Q: The target is the RGS domain of human regulator of G-protein signaling 16: SFDLLLSSKNGVAAFHAFLKTEFSEENLEFWLACEEFKKIRSATKLASRAHQIFEEFICSEAPKEVNIDHETHELTRMNLQTATATCFDAAQGKTRTLMEKDSYPRFLKSPAYRDLA

The starting binder is a nanobody, numbered sequentially rather than by an antibody scheme: QVQLVETGGGLVQPGGSLRLSCTASGFHFSKHWLNWVRQAPGKGLEWLSGIRSDGTTTYYADSVKGRFTISRDNAKNTLYLQMNSLQPDDTAVYFCAKGGSRFYGSALIRAYIRYWGQGTQVTVSS

Co-folded model of the target and the binder:
């Protein structure tokens, strides 16, 4: 399942390589960054990292802008005013769903998946 | 503020051609993928074509491959769609759209694209 793929270091590596061939690796990179973000205990480091993630993946000038709708983008922007461990949950969920419903089925039919198995 | 303005639509006879333009402002045009999508009367959105930021890689839906050509002029912040061999089924409102990565599996477009223009009407009729 997709959850099992994301739980495996080798699975994530294979999926990341596959996404590069489709020019969509930023979706997985964002998801992974958010997983590590949730582990931050320092309020100062959490706020700093939240702004870094937003500038890298979310804002309209982001070099690795992920595919999310305007409503989710605005919610995430507002959440940054009082950044918490959950501030990217909506965007992360949308990005996970996009990968699970779009990229993952194609990955299962790819050489990268066959080599993983 | 991101703005996308489509022009160039109109009435054309079957077999004819049109060139759509999309002028953009409010973002670094040359750093972003751009797409054309359309919505026929009473139908959902259909992704048609995408182009990478530098203009070198293009993608097309099977329904338009060979007939439509996407291009961009980064100096003029303008995206183009050359449409040839138009048929009545191509009648739709055409939109340019800005997003992160390519939109494969068009059923997801409305849930995941962030910026759209107002659209331009293309009507193919004798």
């Amino acid at each position: 399942s997709f959850d099992l793929l994301l739980s495996s270091k080798n699975g994530v590596a294979a999926f990341h390589a596959f996404l590069k061939t489709e020019f969509s690796e930023e979706n997985l990179e964002f998801w992974l960054a958010c997983e590590e973000f949730k582990k931050i205990r320092s309020a100062t480091k959490l706020a700093s990292r939240a702004h870094q993630i937003f500038e890298e993946f979310i804002c309209s000038e982001a070099p690795k802008e992920v595919n999310i709708d305007h409503e989710t983008h605005e919610l995430t922007r507002m959440n940054l005013q009082t950044a918490t461990a959950t501030c990217f949950d909506a965007a992360q969920g949308k990005t996970r769903t996009l990968m699970e419903k779009d990229s993952y089925p194609r990955f299962l039919k790819s050489p990268a998946y066959r080599d993983l198995a | 503020q991101v703005q996308l303005v489509e022009t160039g639509g109109g009435l054309v006879q079957p077999g004819g051609s049109l060139r759509l333009s999309c002028t953009a402002s409010g973002f670094h045009f040359s750093k972003h993928w751009l797409n054309w999508v359309r919505q026929a009367p009473g139908k959902g959105l259909e992704w048609l074509s995408g182009i990478r930021s530098d203009g070198t890689t293009t993608y097309y839906a099977d329904s338009v491959k060979g007939r439509f050509t996407i291009s961009r002029d980064n100096a003029k912040n303008t995206l183009y769609l050359q449409m040839n061999s138009l048929q009545p089924d191509d009648t739709a409102v055409y939109f340019c759209a800005k997003g992160g990565s390519r939109f494969y599996g068009s059923a997801l477009i409305r849930a995941y694209i962030r910026y759209w223009g107002q659209g331009t009407q293309v009507t193919v009729s004798s």

How does it sit on the target?

A: Every structure and binding change here is a computed prediction, not a measurement. The binder's Trp33 in CDR1 and Arg52 in CDR2 rest against target Phe23. CDR3 gathers around target Asn67 and reaches Glu65, His73, Lys94 and Leu98.

Q: With that as the current lead, what do G100A and Y104R do in CDR3?

A: Gly100 makes a backbone hydrogen bond to target Asn67, while Tyr104 grazes target Asp102 and Arg106. The design ranks lower and is set aside. No reliable pose emerges, so contacts cannot explain the loss.

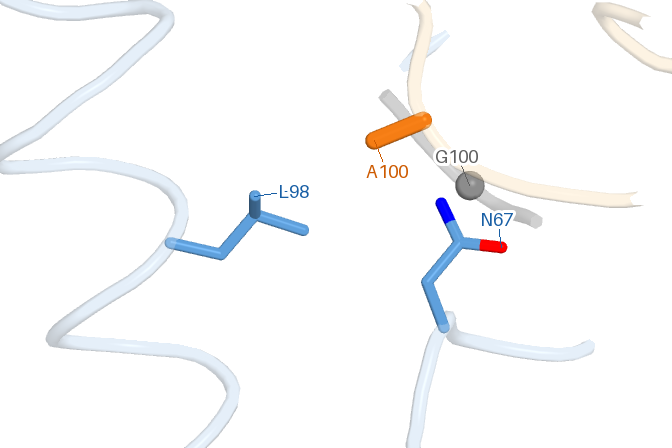
G100A near target Asn67 and Leu98, with the old binder laid onto the new pose, the old side chain gray, the new one orange and target residues blue. Dashes in these pictures mark polar contacts in a single prediction; the text goes by what most predictions agree on, which may be fewer bonds.

Q: What about S101G with G105S?

A: In CDR3, Ser101 hydrogen-bonds through its backbone to target Asn67, and Gly105 has no consistent partner. The predicted effect is probably negative, so the current lead stays. The pose is too uncertain to suggest why.

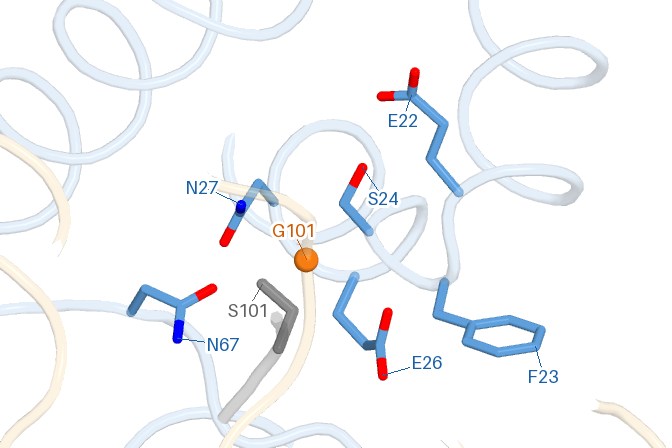
S101G beside target Phe23, Ser24, Asn27 and Asn67.

Q: And S101G with Y104T?

A: These replace the serine at target Asn67 and the tyrosine skimming target Asp102 and Arg106. The pair is predicted to be harmless, but is not kept. In a shifted pose, Thr104 hydrogen-bonds to Asp102 while Gly101 only brushes target Phe23 and Asn67, so gains and losses may cancel.

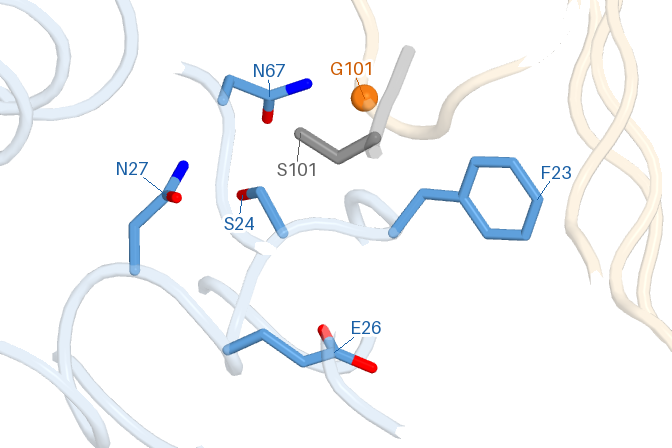
S101G among target Phe23, Glu26 and Asn67.

Q: How do W33R and F103I fare?

A: Trp33 lies against target Phe23, and Phe103 in CDR3 against target Asn67. This design ranks higher and becomes the current lead. The pose shifts, with Arg33 still touching Phe23, hydrogen-bonding to the target backbone at Phe23 and Glu65, and forming a salt bridge with target Glu26. Binder Arg52 gains bridges to target Glu25 and Glu26, and Ile103 touches both Asn67 and target Leu98. Positive charge plausibly suits this acidic patch, though neither edit is isolated.

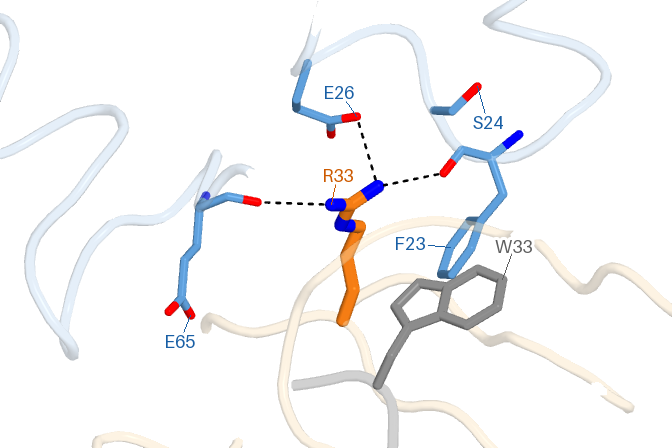
W33R with target Phe23, Ser24, Glu26 and Glu65.

Q: What does G105S do alone?

A: Gly105 now sits at the edge of target Asp102. The edit is predicted to be slightly helpful and is carried forward. Ser105 hydrogen-bonds to Asp102 through its backbone, and binder Arg102 gains a backbone bond with target Phe23. Serine is less flexible than glycine and may steady this version of the loop.

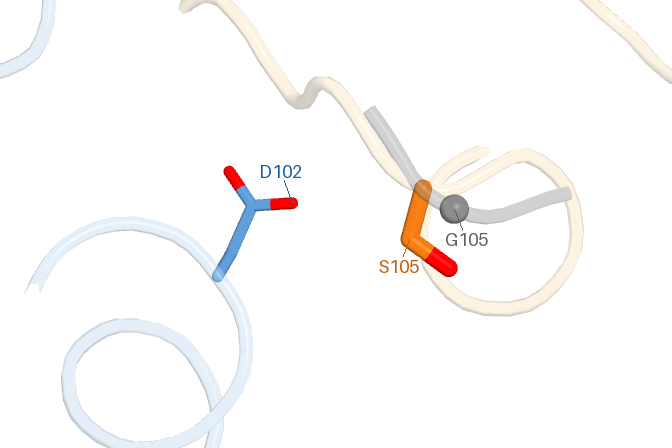
G105S next to target Asp102.

Q: What happens with H28K and I51V?

A: His28 in CDR1 makes a backbone hydrogen bond to target Glu61, and Ile51 in CDR2 scarcely reaches target Phe23. The predicted effect is positive, and both edits join the current lead. Each new residue touches the same partner only lightly, while binder Arg33 regains a bond to the backbone of target Glu65 that lapsed with G105S. Lysine may suit the acidic surroundings, but the direct contacts explain little.

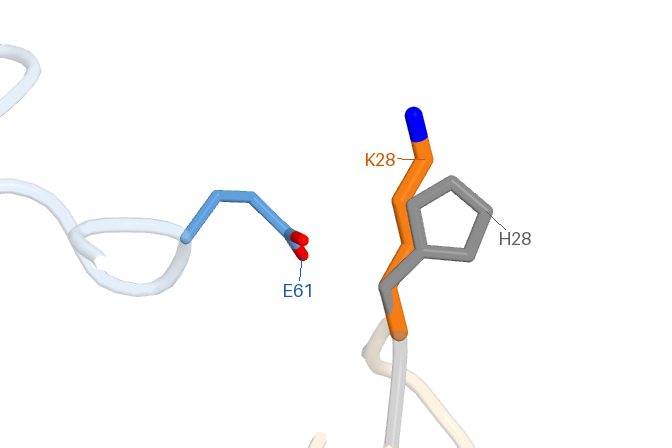
H28K beside target Glu61.

Q: Suppose two CDR3 residues trade places, with Y112R and R114Y?

A: Tyr112 lies across target Asn67, Ile68, Lys94 and Leu98. Arg114 meets target Ile68 and Asp69 and hydrogen-bonds to His73. The swap ranks far lower and is dropped. It yields no dependable pose, but an aromatic ring and a long, charged side chain may well not be interchangeable here.

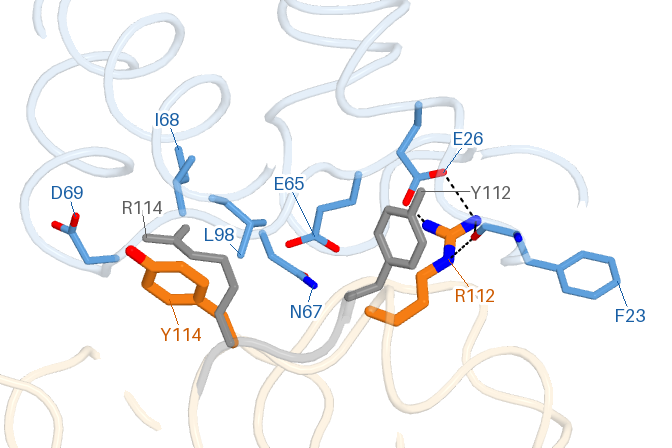
Y112R and R114Y near target Asn67, Ile68, Asp69 and Leu98, with the old binder laid onto the new pose.

Q: How about K28T and V51I?

A: Lys28 and Val51 have only glancing contact with target Glu61 and Phe23, respectively. The ranking is essentially unchanged, and the current lead stays. Thr28 and binder His32 gain hydrogen bonds to Glu61, but binder Arg33 loses contacts at target Glu26 and Glu65, perhaps offsetting them.

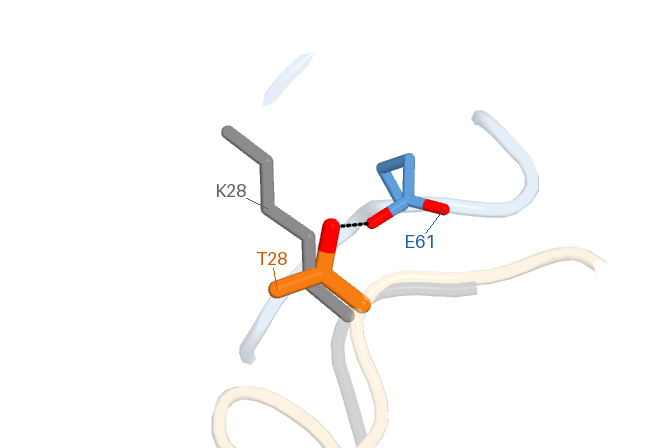
K28T beside target Glu61.

Q: What do R33Y and K98N do?

A: Arg33 engages target Phe23, Glu26 and Glu65. Lys98 in CDR3 forms a salt bridge with Glu65 and bonds to the backbone of target Ser60. Replacing both is predicted to be harmful, so they stay. Neither Tyr33 nor Asn98 finds a lasting partner, and losing two charge pairs is the likely cost.

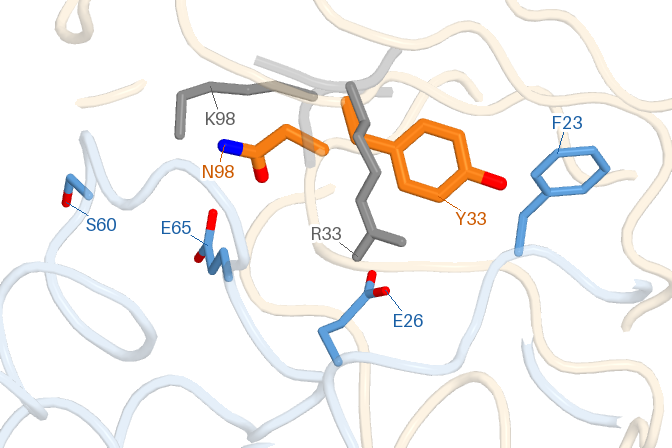
R33Y and K98N with target Phe23, Glu26, Ser60 and Glu65.

Q: And S101V with Y112N?

A: Ser101 now rests on target Ser24 and hydrogen-bonds to Asn27 and Asn67, while Tyr112 spans target Asn67, Ile68, Lys94 and Leu98. The design ranks lower and is not kept. Val101 retains the backbone bond to Asn67 but has no hydroxyl for side-chain bonds, and Asn112 reaches only Leu98. The missing ring, the branched valine or both could be responsible.

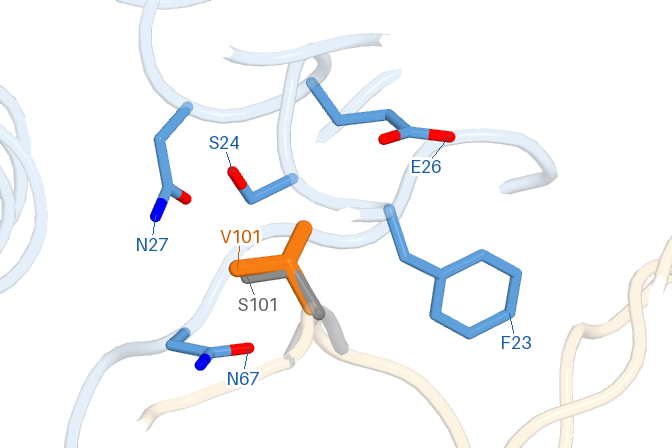
S101V among target Ser24, Glu26, Asn27 and Asn67.

Q: What of S101L with I103S?

A: Ser101 has those same polar partners, and Ile103 leans on target Asn67 and Leu98. This pair is predicted to be probably harmful, leaving the current lead in place. Leu101 touches Leu98 instead, Ser103 bonds to target Asp102, and binder Arg52 loses its bridge to target Glu26. Moving hydrophobic bulk along the loop may unsettle its fit.

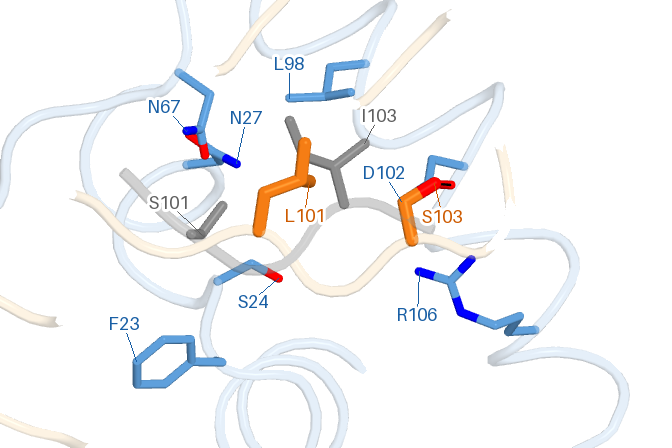
S101L and I103S with target Asn27, Asn67, Leu98 and Asp102.

Q: How does S101G fare alongside A111K?

A: Ser101 again starts at target Ser24, Asn27 and Asn67, and Ala111 in CDR3 just reaches target Asp69. The predicted effect is strongly positive, making this the current lead. Gly101 keeps the backbone bond to Asn67, and binder Tyr112 adds another. Lys111 lies against Asp69, despite the like charge of target Lys94 nearby. The loop may settle better along this stretch, but glycine brings no gain in its earlier pairings, so the benefit could depend on Lys111 or the edits already kept.

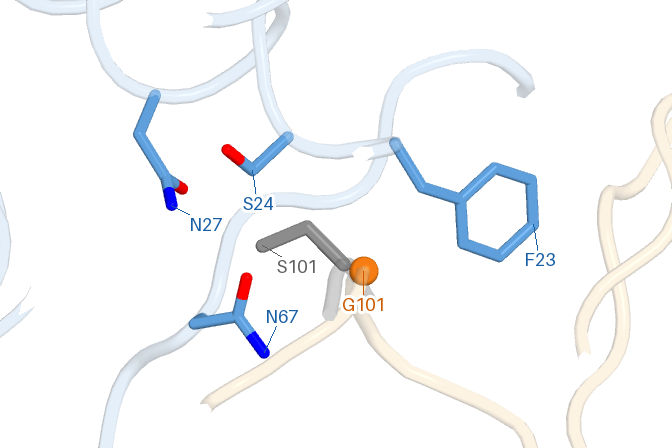
S101G with target Phe23, Ser24, Asn27 and Asn67.

Q: What follows from K28R and Y115A?

A: Lys28 now bonds through its backbone to target Glu61, and Tyr115 in CDR3 covers target Ser60. The design ranks far lower and is discarded. Arg28 adds a salt bridge to Glu61, but Ala115 has no stable contact, and binder Ile103, Tyr112 and Arg114 each lose an interaction. The tyrosine may brace CDR3, although the two edits cannot be separated.

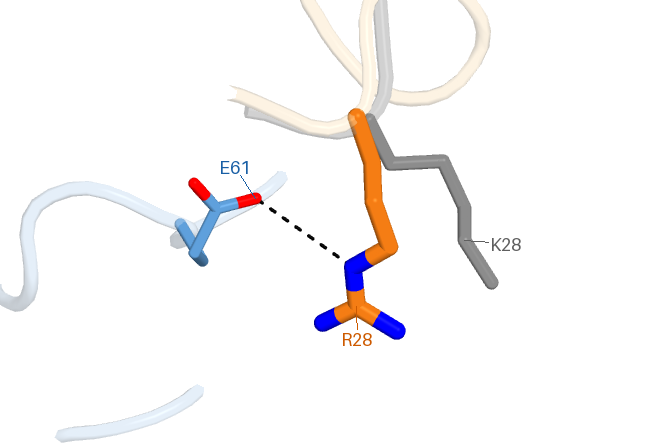
K28R beside target Glu61.

Q: What about H32S by itself?

A: His32 in CDR1 sits against target Glu61 and hydrogen-bonds to the backbone there and at Ala62. The predicted effect is negative, so histidine stays. Ser32 bonds to the backbone of target Ser60 instead, and is probably too small to replace the ring's combination of surface contact and hydrogen bonding.

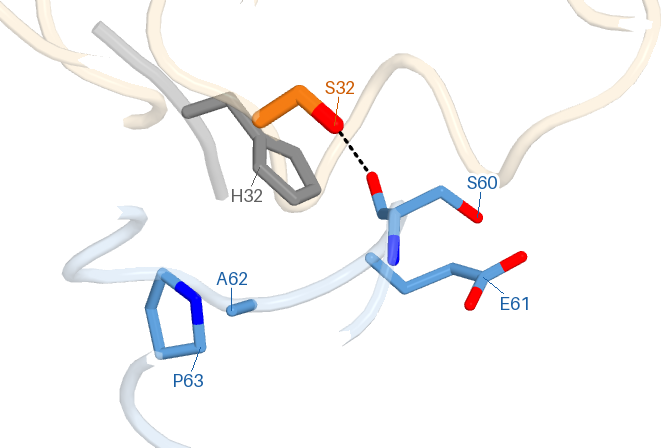
H32S with target Ser60, Glu61, Ala62 and Pro63.

Q: And G101S with Y104D?

A: Gly101 bonds to target Asn67. Tyr104 hydrogen-bonds to target Glu22, lies against it and Arg106, and makes a backbone bond to target Asp102. These edits are predicted to be very harmful and are left out. Ser101 keeps the Asn67 bond, and Asp104 forms a salt bridge with Arg106 but puts negative charge beside Asp102. Repulsion and the lost ring may outweigh that bridge, and serine may contribute too.

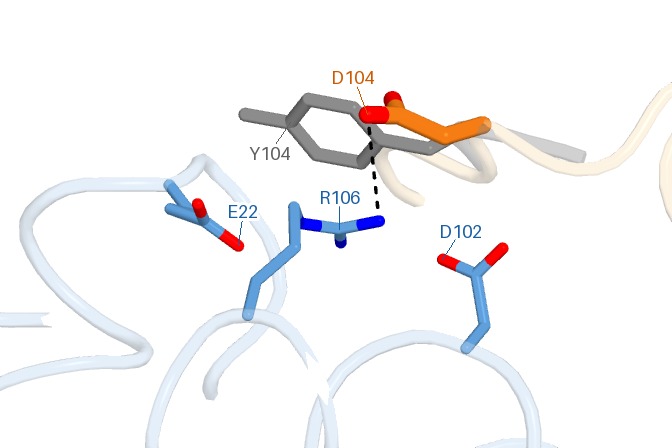
Y104D with target Glu22, Asp102 and Arg106.

Q: What if G101S comes with R52K?

A: Gly101 has its backbone bond to target Asn67, while Arg52 touches target Phe23 and bridges both Glu25 and Glu26. The predicted effect is strongly negative, and the current lead holds. Lys52 keeps Phe23 and Glu25 but loses Glu26, suggesting that arginine's broad charged group spans the pair better. Ser101 adds a side-chain bond to Asn67, yet both G101S designs lose the bond from binder Arg33 to the Phe23 backbone, so serine may share the blame.

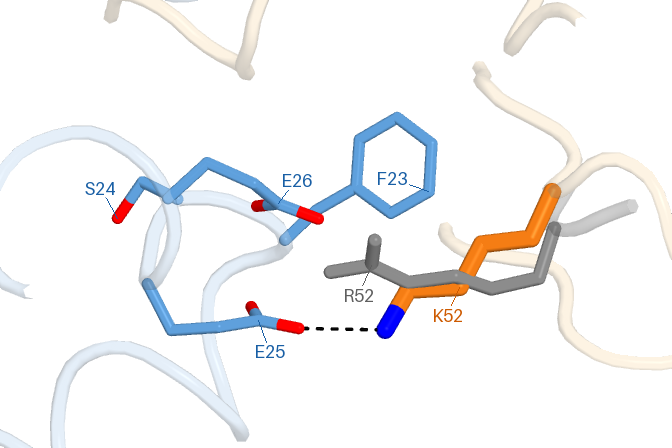
R52K with target Phe23, Glu25 and Glu26.

Q: What does K31L do?

A: Lys31 in CDR1 only grazes target Pro63. The edit is predicted to be harmless, with no gain, and is not adopted. Leu31 makes equally faint contact, which suggests a peripheral position, although binder Arg114 loses its bridge to target Glu65.

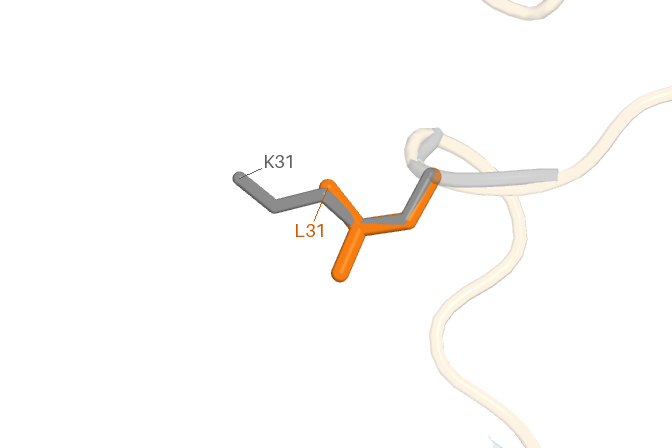
K31L, with no target residue close enough to be drawn.

Q: Which design is best overall?

A: The one carrying H28K, W33R, I51V, S101G, F103I, G105S and A111K ranks far higher than the start and has a confidently predicted interface. Its sequence is: QVQLVETGGGLVQPGGSLRLSCTASGFKFSKHRLNWVRQAPGKGLEWLSGVRSDGTTTYYADSVKGRFTISRDNAKNTLYLQMNSLQPDDTAVYFCAKGGGRIYSSALIRKYIRYWGQGTQVTVSS

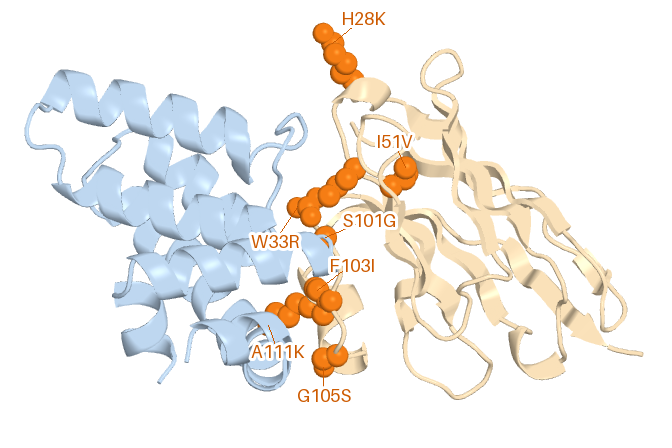
The whole final complex, with the target pale blue, the binder pale orange and side chains that differ from the start as orange spheres.

Q: What does this target want from a binder?

A: The predictions favor well-placed positive charges facing its acidic residues. Binder Arg33 and Arg52 flank target Phe23 and together engage Glu25 and Glu26, binder Lys98 and Arg114 pair with target Glu65, and binder Lys111 meets target Asp69.

They also favor rings on the binder: His32 at target Glu61, Tyr104 at Glu22 and Arg106, Tyr112 along Asn67 to Asp69, and Tyr115 at Ser60. Within CDR3, the preferred combination has a tiny Gly101 at target Asn67, a hydrophobic Ile103 at target Leu98 and Ser105 at target Asp102.

Designs that shrink those rings, remove those charge pairs, put bulk at binder position 101 or place an acid beside target Asp102 tend to rank lower, though most of that evidence comes from paired edits. An added salt bridge or hydrogen bond need not improve predicted binding when other contacts give way.